# Substitutions in an antibody Fv against a bacterial MaoC family dehydratase

The binder, an antibody Fv, covered several strands and adjoining loops of a bacterial MaoC family dehydratase, a surface rich in threonines and charged side chains. All structures and binding effects described here were computed, and none was measured at the bench.

Target sequence: MAPDLKPGSRLDELTVPPISRHTLALFAGASGDHNPIHVDLDVAKSAGLDDVFAHGMLSMAYLARLLTNNFPPDKLRSYRVRFAAITPVHGRPSCQAVVNGITDVDGERVATLDLTVTLADGTVTLTGEASVALD

Starting Fv: VH: QVQLVQSGAEVKKPGASVKVSCKAFGYTITDLYTHWVRQAPGQGLEWVGWIYRKEDNTKYAQKFQGRVTMTRDTSISTAYMELSRLRSDDTAVYYCARLKVREGSLYFDVWGQGTMVTVSS VL: DIQMTQSPSSVSASVGDRVTIACRASQDIDDYLNWYQQRPGKAPQLLIYAADTLQSGVPSRFSGSGSGTDFTLTINSLQPEDFATYYCQQDRTDPWTFGGGTKLEIK

Predicted starting complex, target first:
């Protein structure tokens, strides 16, 4: 049963543990994003960074988990994000979603959601939107 | 109706401190960031900092680091900005504004009316 | 930080004129650009977000265009209430920097 959603409704926030270097190595393999900037400290330092940083897709995956924790995957009609800041290694993403509105689209009720990921220090790393069928 | 209402104008001497309040109506202040932006007479907009929606985490522009403190009291839905060791070039209108996320965009959708702070000897 | 440059710094125009205001970003910001109007003595108000999307309640004589580094705000058929200062702001990367402003004055 879909929750009783209305404009302004907030989903329960999803927070994850600090992203370890081990997580980045596993995600590099699983995702196919082999860019060494995410796992090789020598490469990160040569690019002027103090350390490696997480794949943007990893934070996108955590934000998608917020959605699938609340809605069946087959109800997700659209999902898109943009990357606003890097997620450093050991960052702790917090994923948030707020209902923007509910409309009829092609005969079904669809909620639109405004999405945000923040770090523990408040830095916004992702914003996005999703649409989810309610029935 | 959503609005931000700020405290009244202040006149201060150099070296003093000022604390500006910003009361939120029509929404839960911990749901959104509160930003502070100032505008010196005849000048453009200058970002001062923000206070995070959830915990009392803050970020300040480098220029103000060490002189500005942003706090809030959620029981009365009010954010505060305190600027210390005031100088004459701190004379400005200080605005609070809330940061909104809409369709992937980030913008200031609601602004306070502004608080004029005048620093003169 | 991303630098935002507006031009012109001021423009004089008459009621009924068409005015175009430019904003340039120091790097590619896609369409993450917002426009604000500030009437004298008032706080800024959002006009446009995502380069070309009008905020609710904004008259259709306002339009925005551009992507990447070059953006414009256009006001067709100026009205007396449009004489104000206009600011662009990027929301691609924190901090969300503002342009220097363009003052639109009555001729």
């Amino acid at each position: 049963m879909a929750p009783d959603l209305k404009p302004g409704s907030r989903l329960d926030e999803l927070t994850v543990p600090p992203i370890s270097r081990h997580t980045l190595a596993l995600f590099a393999g699983a995702s196919g994003d082999h860019n060494p900037i995410h796992v090789d400290l020598d490469v990160a330092k040569s690019a002027g960074l103090d350390d490696v940083f997480a794949h943007g897709m990893l934070s996108m995956a955590y934000l998608a988990r917020l959605l699938t924790n609340n809605f069946p995957p087959d109800k997700l009609r659209s999902y898109r994000v943009r990357f606003a800041a890097i997620t450093p290694v050991h960052g702790r993403p917090s994923c948030q979603a707020v209902v923007n509105g509910i409309t009829d689209v092609d005969g079904e009720r669809v909620a639109t959601l405004d999405l945000t990921v923040t770090l523990a220090d408040g830095t916004v790393t992702l914003t996005g939107e999703a649409s989810v069928a309610l029935d | 109706q959503v609005q931000l209402v700020q405290s009244g104008a202040e006149v201060k001497k150099p070296g003093a401190s000022v604390k500006v309040s910003c009361k939120a109506f029509g929404y839960t202040i911990t749901d959104l960031y509160t930003h502070w932006v100032r505008q010196a007479p005849g000048q453009g907009l200058e970002w001062v900092g923000w206070i995070y929606r959830k915990e009392d985490n803050t970020k300040y522009a480098q220029k103000f680091q060490g002189r500005v403190t942003m706090t809030r009291d959620t029981s009365i839905s009010t954010a505060y900005m305190e600027l210390s060791r005031l100088r004459s070039d701190d004379t400005a209108v200080y605005y609070c504004a809330r940061l909104k996320v809409r369709e992937g965009s980030l913008y200031f959708d609601v602004w306070g009316q502004g608080t004029m702070v005048t620093v003169s000897s | 930080d991303i630098q935002m440059t507006q031009s012109p710094s001021s423009v004089s125009a008459s009621v009924g004129d068409r005015v175009t205001i430019a904003c340039r970003a120091s790097q590619d910001i896609d369409d993450y650009l917002n426009w604000y109007q500030q009437r004298p003595g008032k706080a800024p108000q959002l006009l446009i977000y995502a380069a070309d999307t009008l905020q609710s309640g904004v008259p259709s004589r306002f339009s925005g265009s551009g992507s990447g580094t070059d953006f414009t705000l256009t006001i067709n058929s100026l009205q007396p209430e449009d004489f104000a200062t206009y600011y662009c702001q990027q929301d691609r990367t924190d901090p969300w920097t503002f342009g220097g402003g363009t003052k639109l004055e009555i001729k």

Residues were numbered sequentially along each chain, without an antibody numbering scheme. Binder residues carry the prefix VH or VL, and unprefixed residues belong to the target. Each step introduced one or two substitutions into the incumbent, the best design so far, and was ranked against it.

## 1. VL R92T

VL R92, in CDR-L3, hydrogen-bonded to the F83 backbone and lay near the similarly charged R82. According to the prediction, threonine made the binder worse at holding the target, so the starting design stayed. VL T92 only grazed R82 and A84. Losing reach and a hydrogen bond probably outweighed any relief from repulsion.

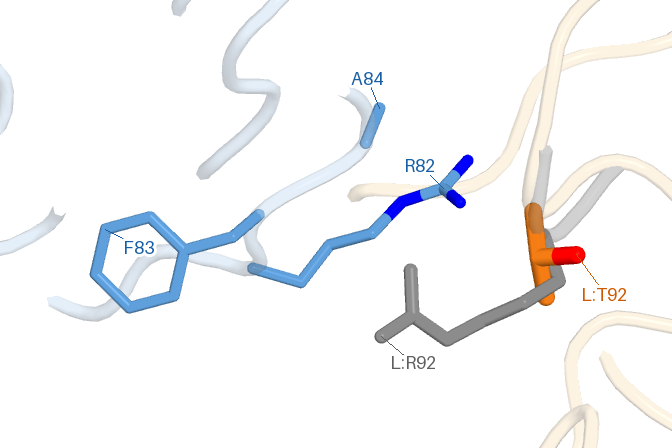
VL R92T beside R82, F83 and A84, with the old side chain gray, the new one orange and target residues blue. These views use one predicted model apiece and draw its polar contacts as dashes; only those that persist from model to model count as bonds in the text.

## 2. VH Y33F

VH Y33, in CDR-H1, hydrogen-bonded to the G122 backbone and rested against G122 and V124. With phenylalanine here, engagement was expected to be severely impaired, and the incumbent stood. The variant could not be placed reliably on the target. Since phenylalanine lacks only the hydroxyl, the bond to this target loop appeared important.

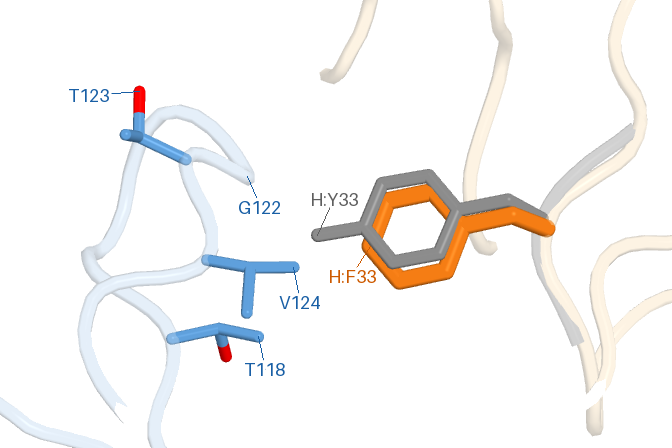
VH Y33F laid onto the incumbent's pose, near T118, G122 and V124.

## 3. VH L32Y

VH L32, also in CDR-H1, had no persistent contact with the target. For predicted binding, tyrosine was beneficial, and the variant became the incumbent. VH Y32 merely brushed R10, while VH E103 now lay against E129 despite their shared negative charge. These contacts did not explain the gain, although the ring may have steadied CDR-H1.

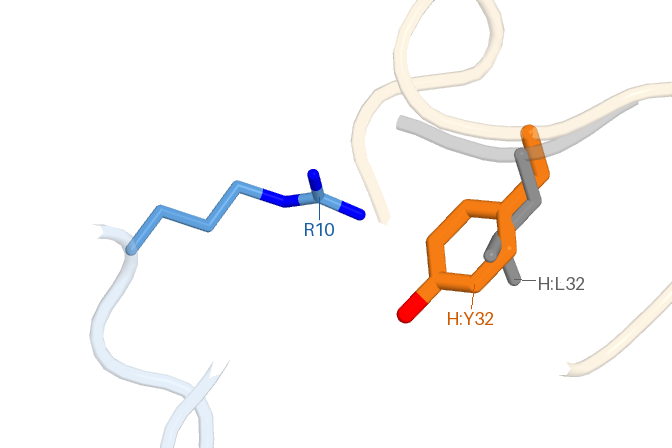
VH L32Y beside target R10.

## 4. VH N57R and VH L106T

VH N57, in CDR-H2, hydrogen-bonded to the A120 backbone and touched D121, while VH L106, in CDR-H3, leaned on T127. With arginine and threonine in their respective places, the binder was predicted to grip the target far worse, and neither was kept. No dependable complex emerged. Crowding by arginine or lost leucine packing could have been responsible, but their effects were not separated.

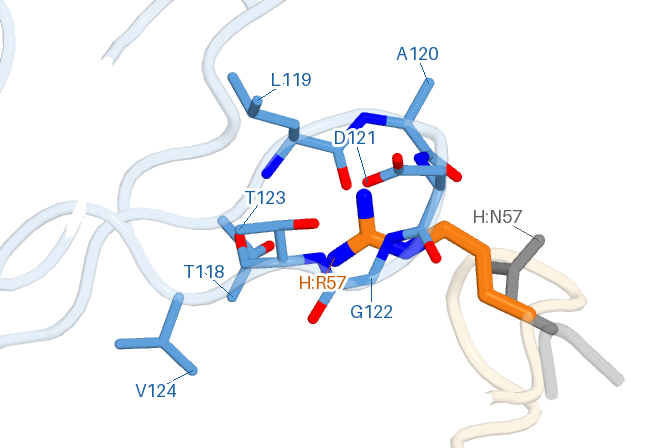
VH N57R superimposed on the incumbent's pose, near A120, D121 and G122.

## 5. VH R53Y

VH R53, in CDR-H2, formed a salt bridge with E13. Engineering in tyrosine gave the target a much looser predicted partner, so arginine remained. The binding orientation became uncertain, plausibly because a neutral ring could not replace the charge pairing with E13.

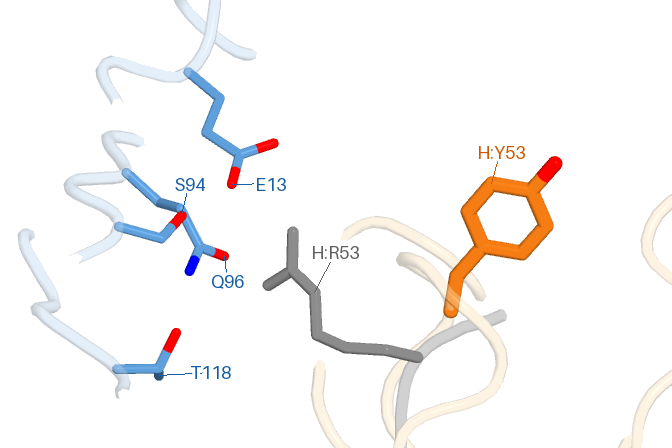
VH R53Y with E13, S94, Q96 and T118.

## 6. VH E103R

VH E103, in CDR-H3, hydrogen-bonded through its backbone to D114 and pressed against the likewise acidic E129. In short, arginine meant better predicted binding, and it was carried forward. VH R103 kept the backbone bond and the packing and added a salt bridge with E129. Turning repulsion into attraction apparently outweighed its proximity to the positive R80.

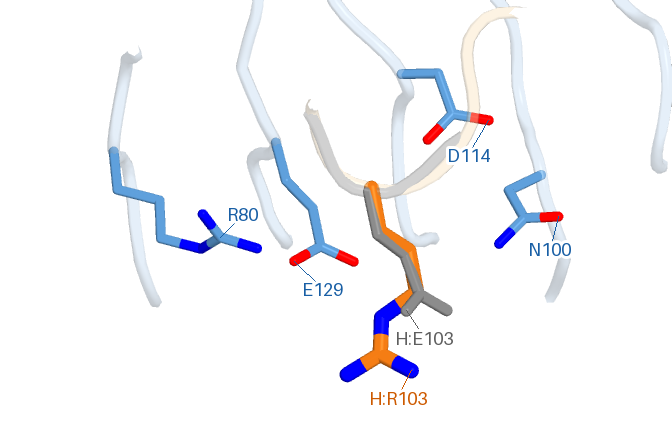
VH E103R among R80, N100, D114 and E129.

## 7. VH Y33H

VH Y33 still bonded to the G122 backbone and contacted G122 and V124. According to the prediction, histidine left the binder about as good at holding the target, and tyrosine was retained. VH H33 kept the hydrogen bond without the packing, suggesting that the bond mattered more and that a ring nitrogen could supply it. Among other shifts, VH Y52 met A120 and VH K54 bonded to S94, while VH R53 lost a bond to Q96.

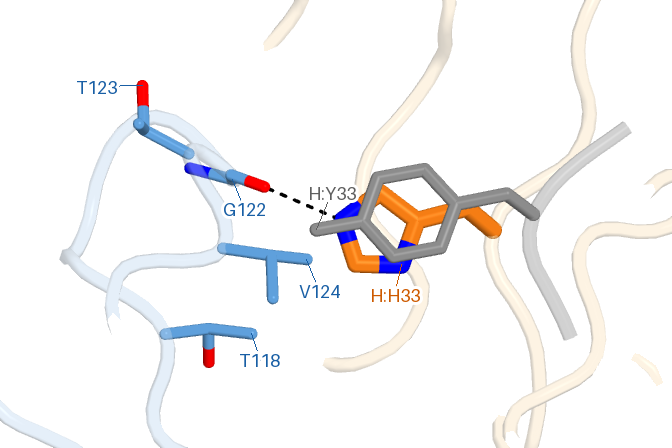
VH Y33H next to T118, G122, T123 and V124.

## 8. VH Y33M

Methionine next replaced VH Y33, the ring bonded to G122 and seated against V124. Once the binder took on this substitution, its computed engagement was greatly impaired, and the incumbent was unchanged. No trustworthy placement was obtained. Methionine is flexible and has no side-chain hydrogen-bond donor, so hydrophobic bulk alone seemed insufficient here.

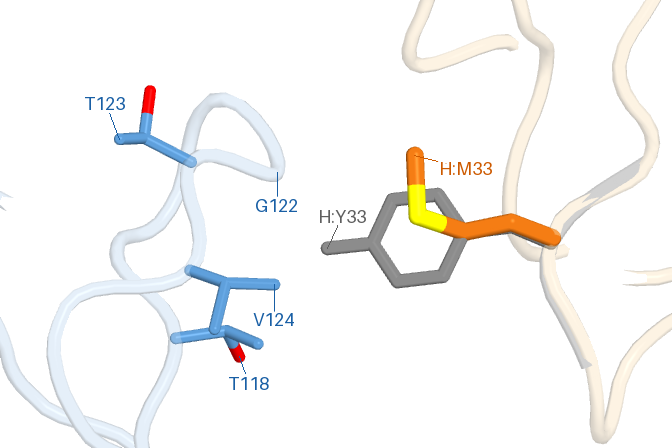
VH Y33M overlaid on the incumbent's pose, by G122, T123 and V124.

## 9. VH R103Y

VH R103 lay near R80, bonded through its backbone to D114, and both packed and paired its charge with E129. For modelled binding, tyrosine was strongly detrimental and was discarded. VH Y103 preserved the backbone bond and the packing but not the salt bridge, which pointed to positive charge as the valuable feature.

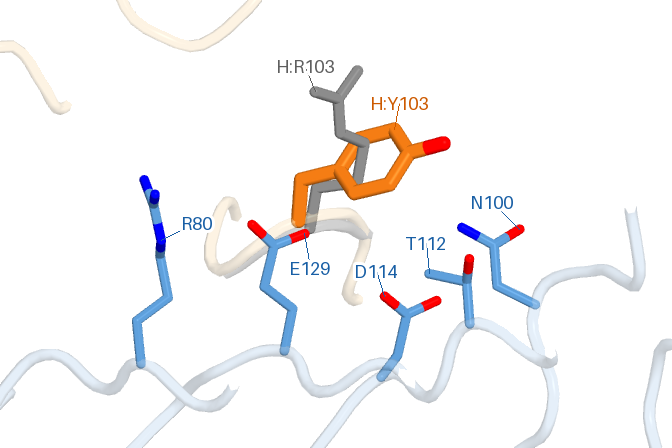
VH R103Y amid R80, D114 and E129.

## 10. VH K54H and VH V101K

VH K54, in CDR-H2, formed a salt bridge with E13 in the incumbent, and VH V101, in CDR-H3, sat against T127. With histidine and lysine respectively, the binder was expected to grip far worse, and the pair was dropped. The complex could not be modelled with confidence. Weaker pairing with E13, a long charged chain at a packing site, or both may have been the cause.

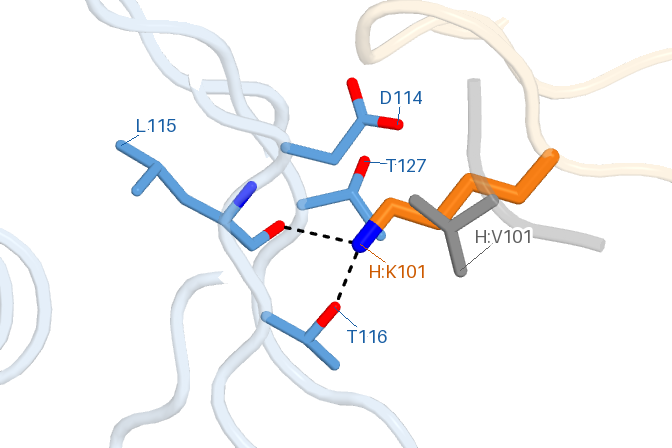
VH V101K near D114, T116 and T127.

## 11. VH N57Y and VH G104Y

VH N57 touched D121, and the backbone of VH G104, in CDR-H3, hydrogen-bonded to T127. With tyrosine built into both sites, the target was predicted to find the Fv a far looser partner, and the incumbent held. The variant had no well-defined binding mode. Either ring might have crowded the interface, particularly where glycine had approached the target strand.

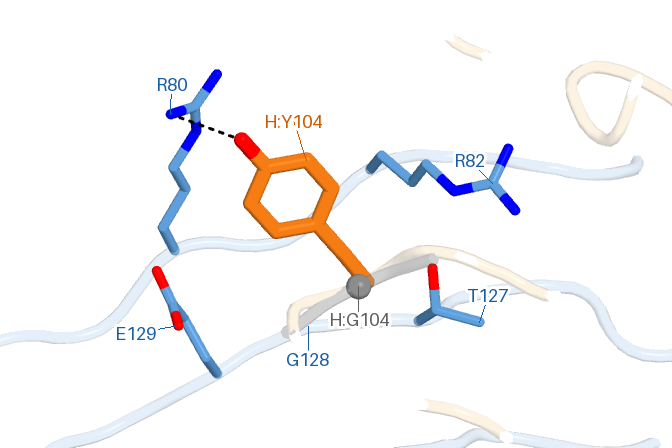
VH G104Y with R82, T127, G128 and E129.

## 12. VH Y33S

Serine replaced VH Y33, which had bonded to G122 and covered both it and V124. The forecast, in brief, was much worse binding, so tyrosine stayed. VH S33 made no lasting target contact, although VH W50 gained packing with T123 and VH L106 with V124. Serine's hydroxyl presumably sat on too short a side chain to reach G122.

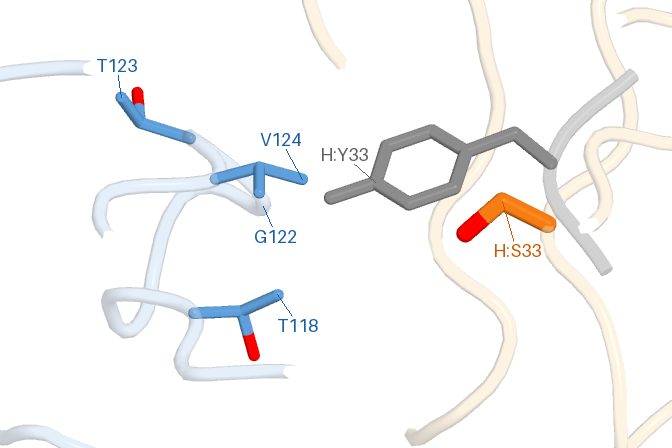
VH Y33S alongside G122, T123 and V124.

## 13. VH G104T

VH G104, whose backbone bonded to T127, was now changed alone. According to the prediction, threonine made the binder far worse at holding the target, and glycine was kept. No reliable arrangement of the partners was found. A branched side chain probably obstructed the close approach or disfavored a loop shape open to glycine, consistent with step 11.

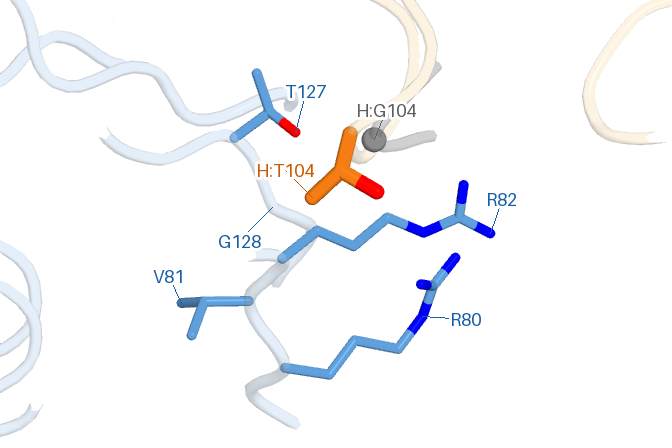
VH G104T placed on the incumbent's pose, near R80, R82, T127 and G128.

## 14. VH W50T and VH R103H

VH W50, in CDR-H2, lay against G122, while VH R103 paired with E129 and bonded to D114. With threonine and histidine respectively, engagement was expected to be heavily impaired, and neither was adopted. VH T50 lost steady contact with the target, and VH N57 left D121. VH H103 kept the D114 bond and E129 packing but made hydrogen bonds to N100 and E129 in place of the salt bridge. Either the missing indole or the missing charge could have outweighed the new contacts, which included a salt bridge from VH E55 to target R92.

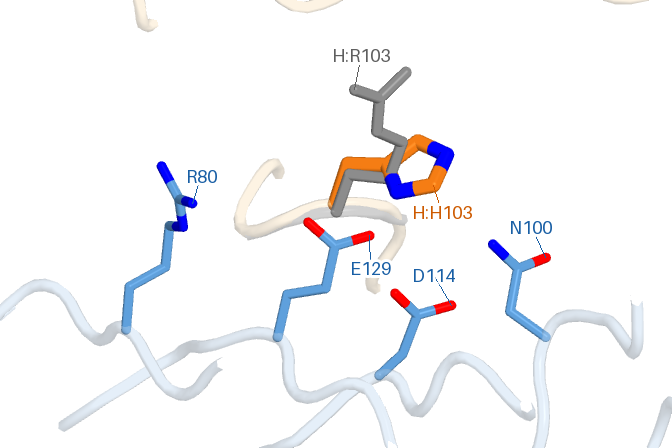
VH R103H with R80, N100, D114 and E129.

## 15. VH Y52W

VH Y52, in CDR-H2, hydrogen-bonded to T118 and nestled against T118 and G122. For predicted binding, tryptophan was detrimental, and the incumbent remained. VH W52 retained the packing but lost the hydrogen bond, suggesting that the tyrosine hydroxyl was useful. VH R53 also lost its bond to Q96, and VL R92 approached the positive R82, either of which may have contributed.

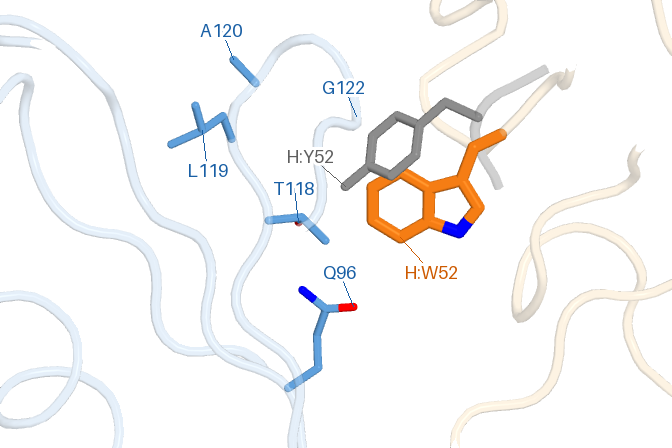
VH Y52W beside Q96, T118 and G122.

## 16. VH K100I and VL R92Y

VH K100, in CDR-H3, had no stable target contact, and VL R92 bonded to the F83 backbone. With isoleucine and tyrosine respectively, the binder was predicted to grip the target better, and both were carried forward. VH I100 also lacked steady contact, whereas VL Y92 bonded through its backbone to R82. VH V101 gained packing against T116, and VH R53 lost its Q96 bond. Isoleucine may have adjusted CDR-H3, and tyrosine may have removed charge near R82 while keeping bulk that threonine lacked, but neither could be credited alone.

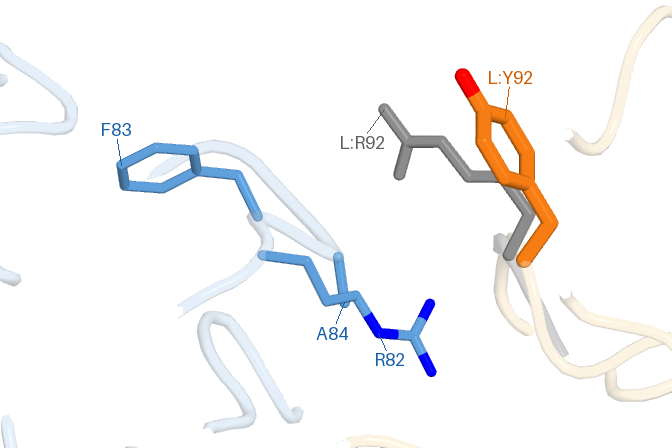
VL R92Y next to R82, F83 and A84.

## The highest-ranked design

The last incumbent carried VH L32Y, VH K100I, VH E103R and VL R92Y, and its predicted binding was far better than that of the starting Fv.

Final Fv: VH: QVQLVQSGAEVKKPGASVKVSCKAFGYTITDYYTHWVRQAPGQGLEWVGWIYRKEDNTKYAQKFQGRVTMTRDTSISTAYMELSRLRSDDTAVYYCARLIVRRGSLYFDVWGQGTMVTVSS VL: DIQMTQSPSSVSASVGDRVTIACRASQDIDDYLNWYQQRPGKAPQLLIYAADTLQSGVPSRFSGSGSGTDFTLTINSLQPEDFATYYCQQDYTDPWTFGGGTKLEIK

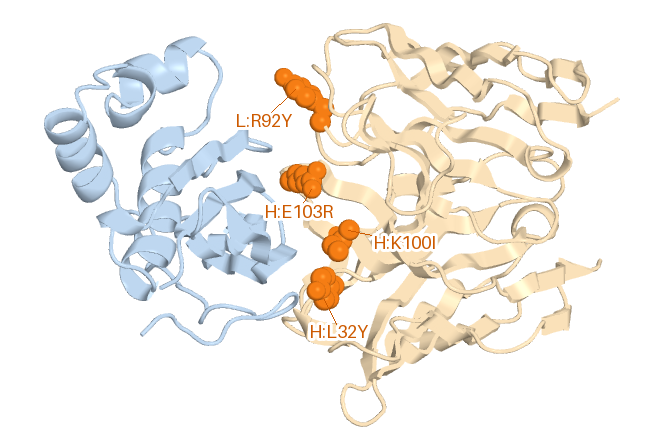
The whole final complex, with the target pale blue, the binder pale orange and side chains that differ from the start shown as orange spheres.

## What the predictions favored

At the target loop around G122, the predictions favored aromatic side chains with well-placed polar groups. VH position 33 appeared to need a donor that reached the G122 backbone: tyrosine or histidine served, whereas phenylalanine, methionine and serine did not. Tyrosine was preferred over tryptophan at VH position 52, against T118, and arginine over tyrosine at VH position 53, opposite E13.

Along the strands, they favored arginine at VH position 103, facing E129, although the final model showed packing there without the salt bridge. Glycine suited VH position 104, whose backbone bonded to R82 and T127. VH W50, VH N57, VH V101 and VH L106 supplied packing, but were changed only in double substitutions, so their individual importance remained uncertain. The salt bridges from VH D31 to R10, VH R102 to D114 and VL D91 to R82 went untested.

Tyrosine was also favored at VH position 32, as was the combination of VH I100 and VL Y92. The predictions argued against an acidic side chain facing E129, added bulk at VH G104, shortening VL position 92 to threonine, and any substitution that gave up the hydrogen bond to G122.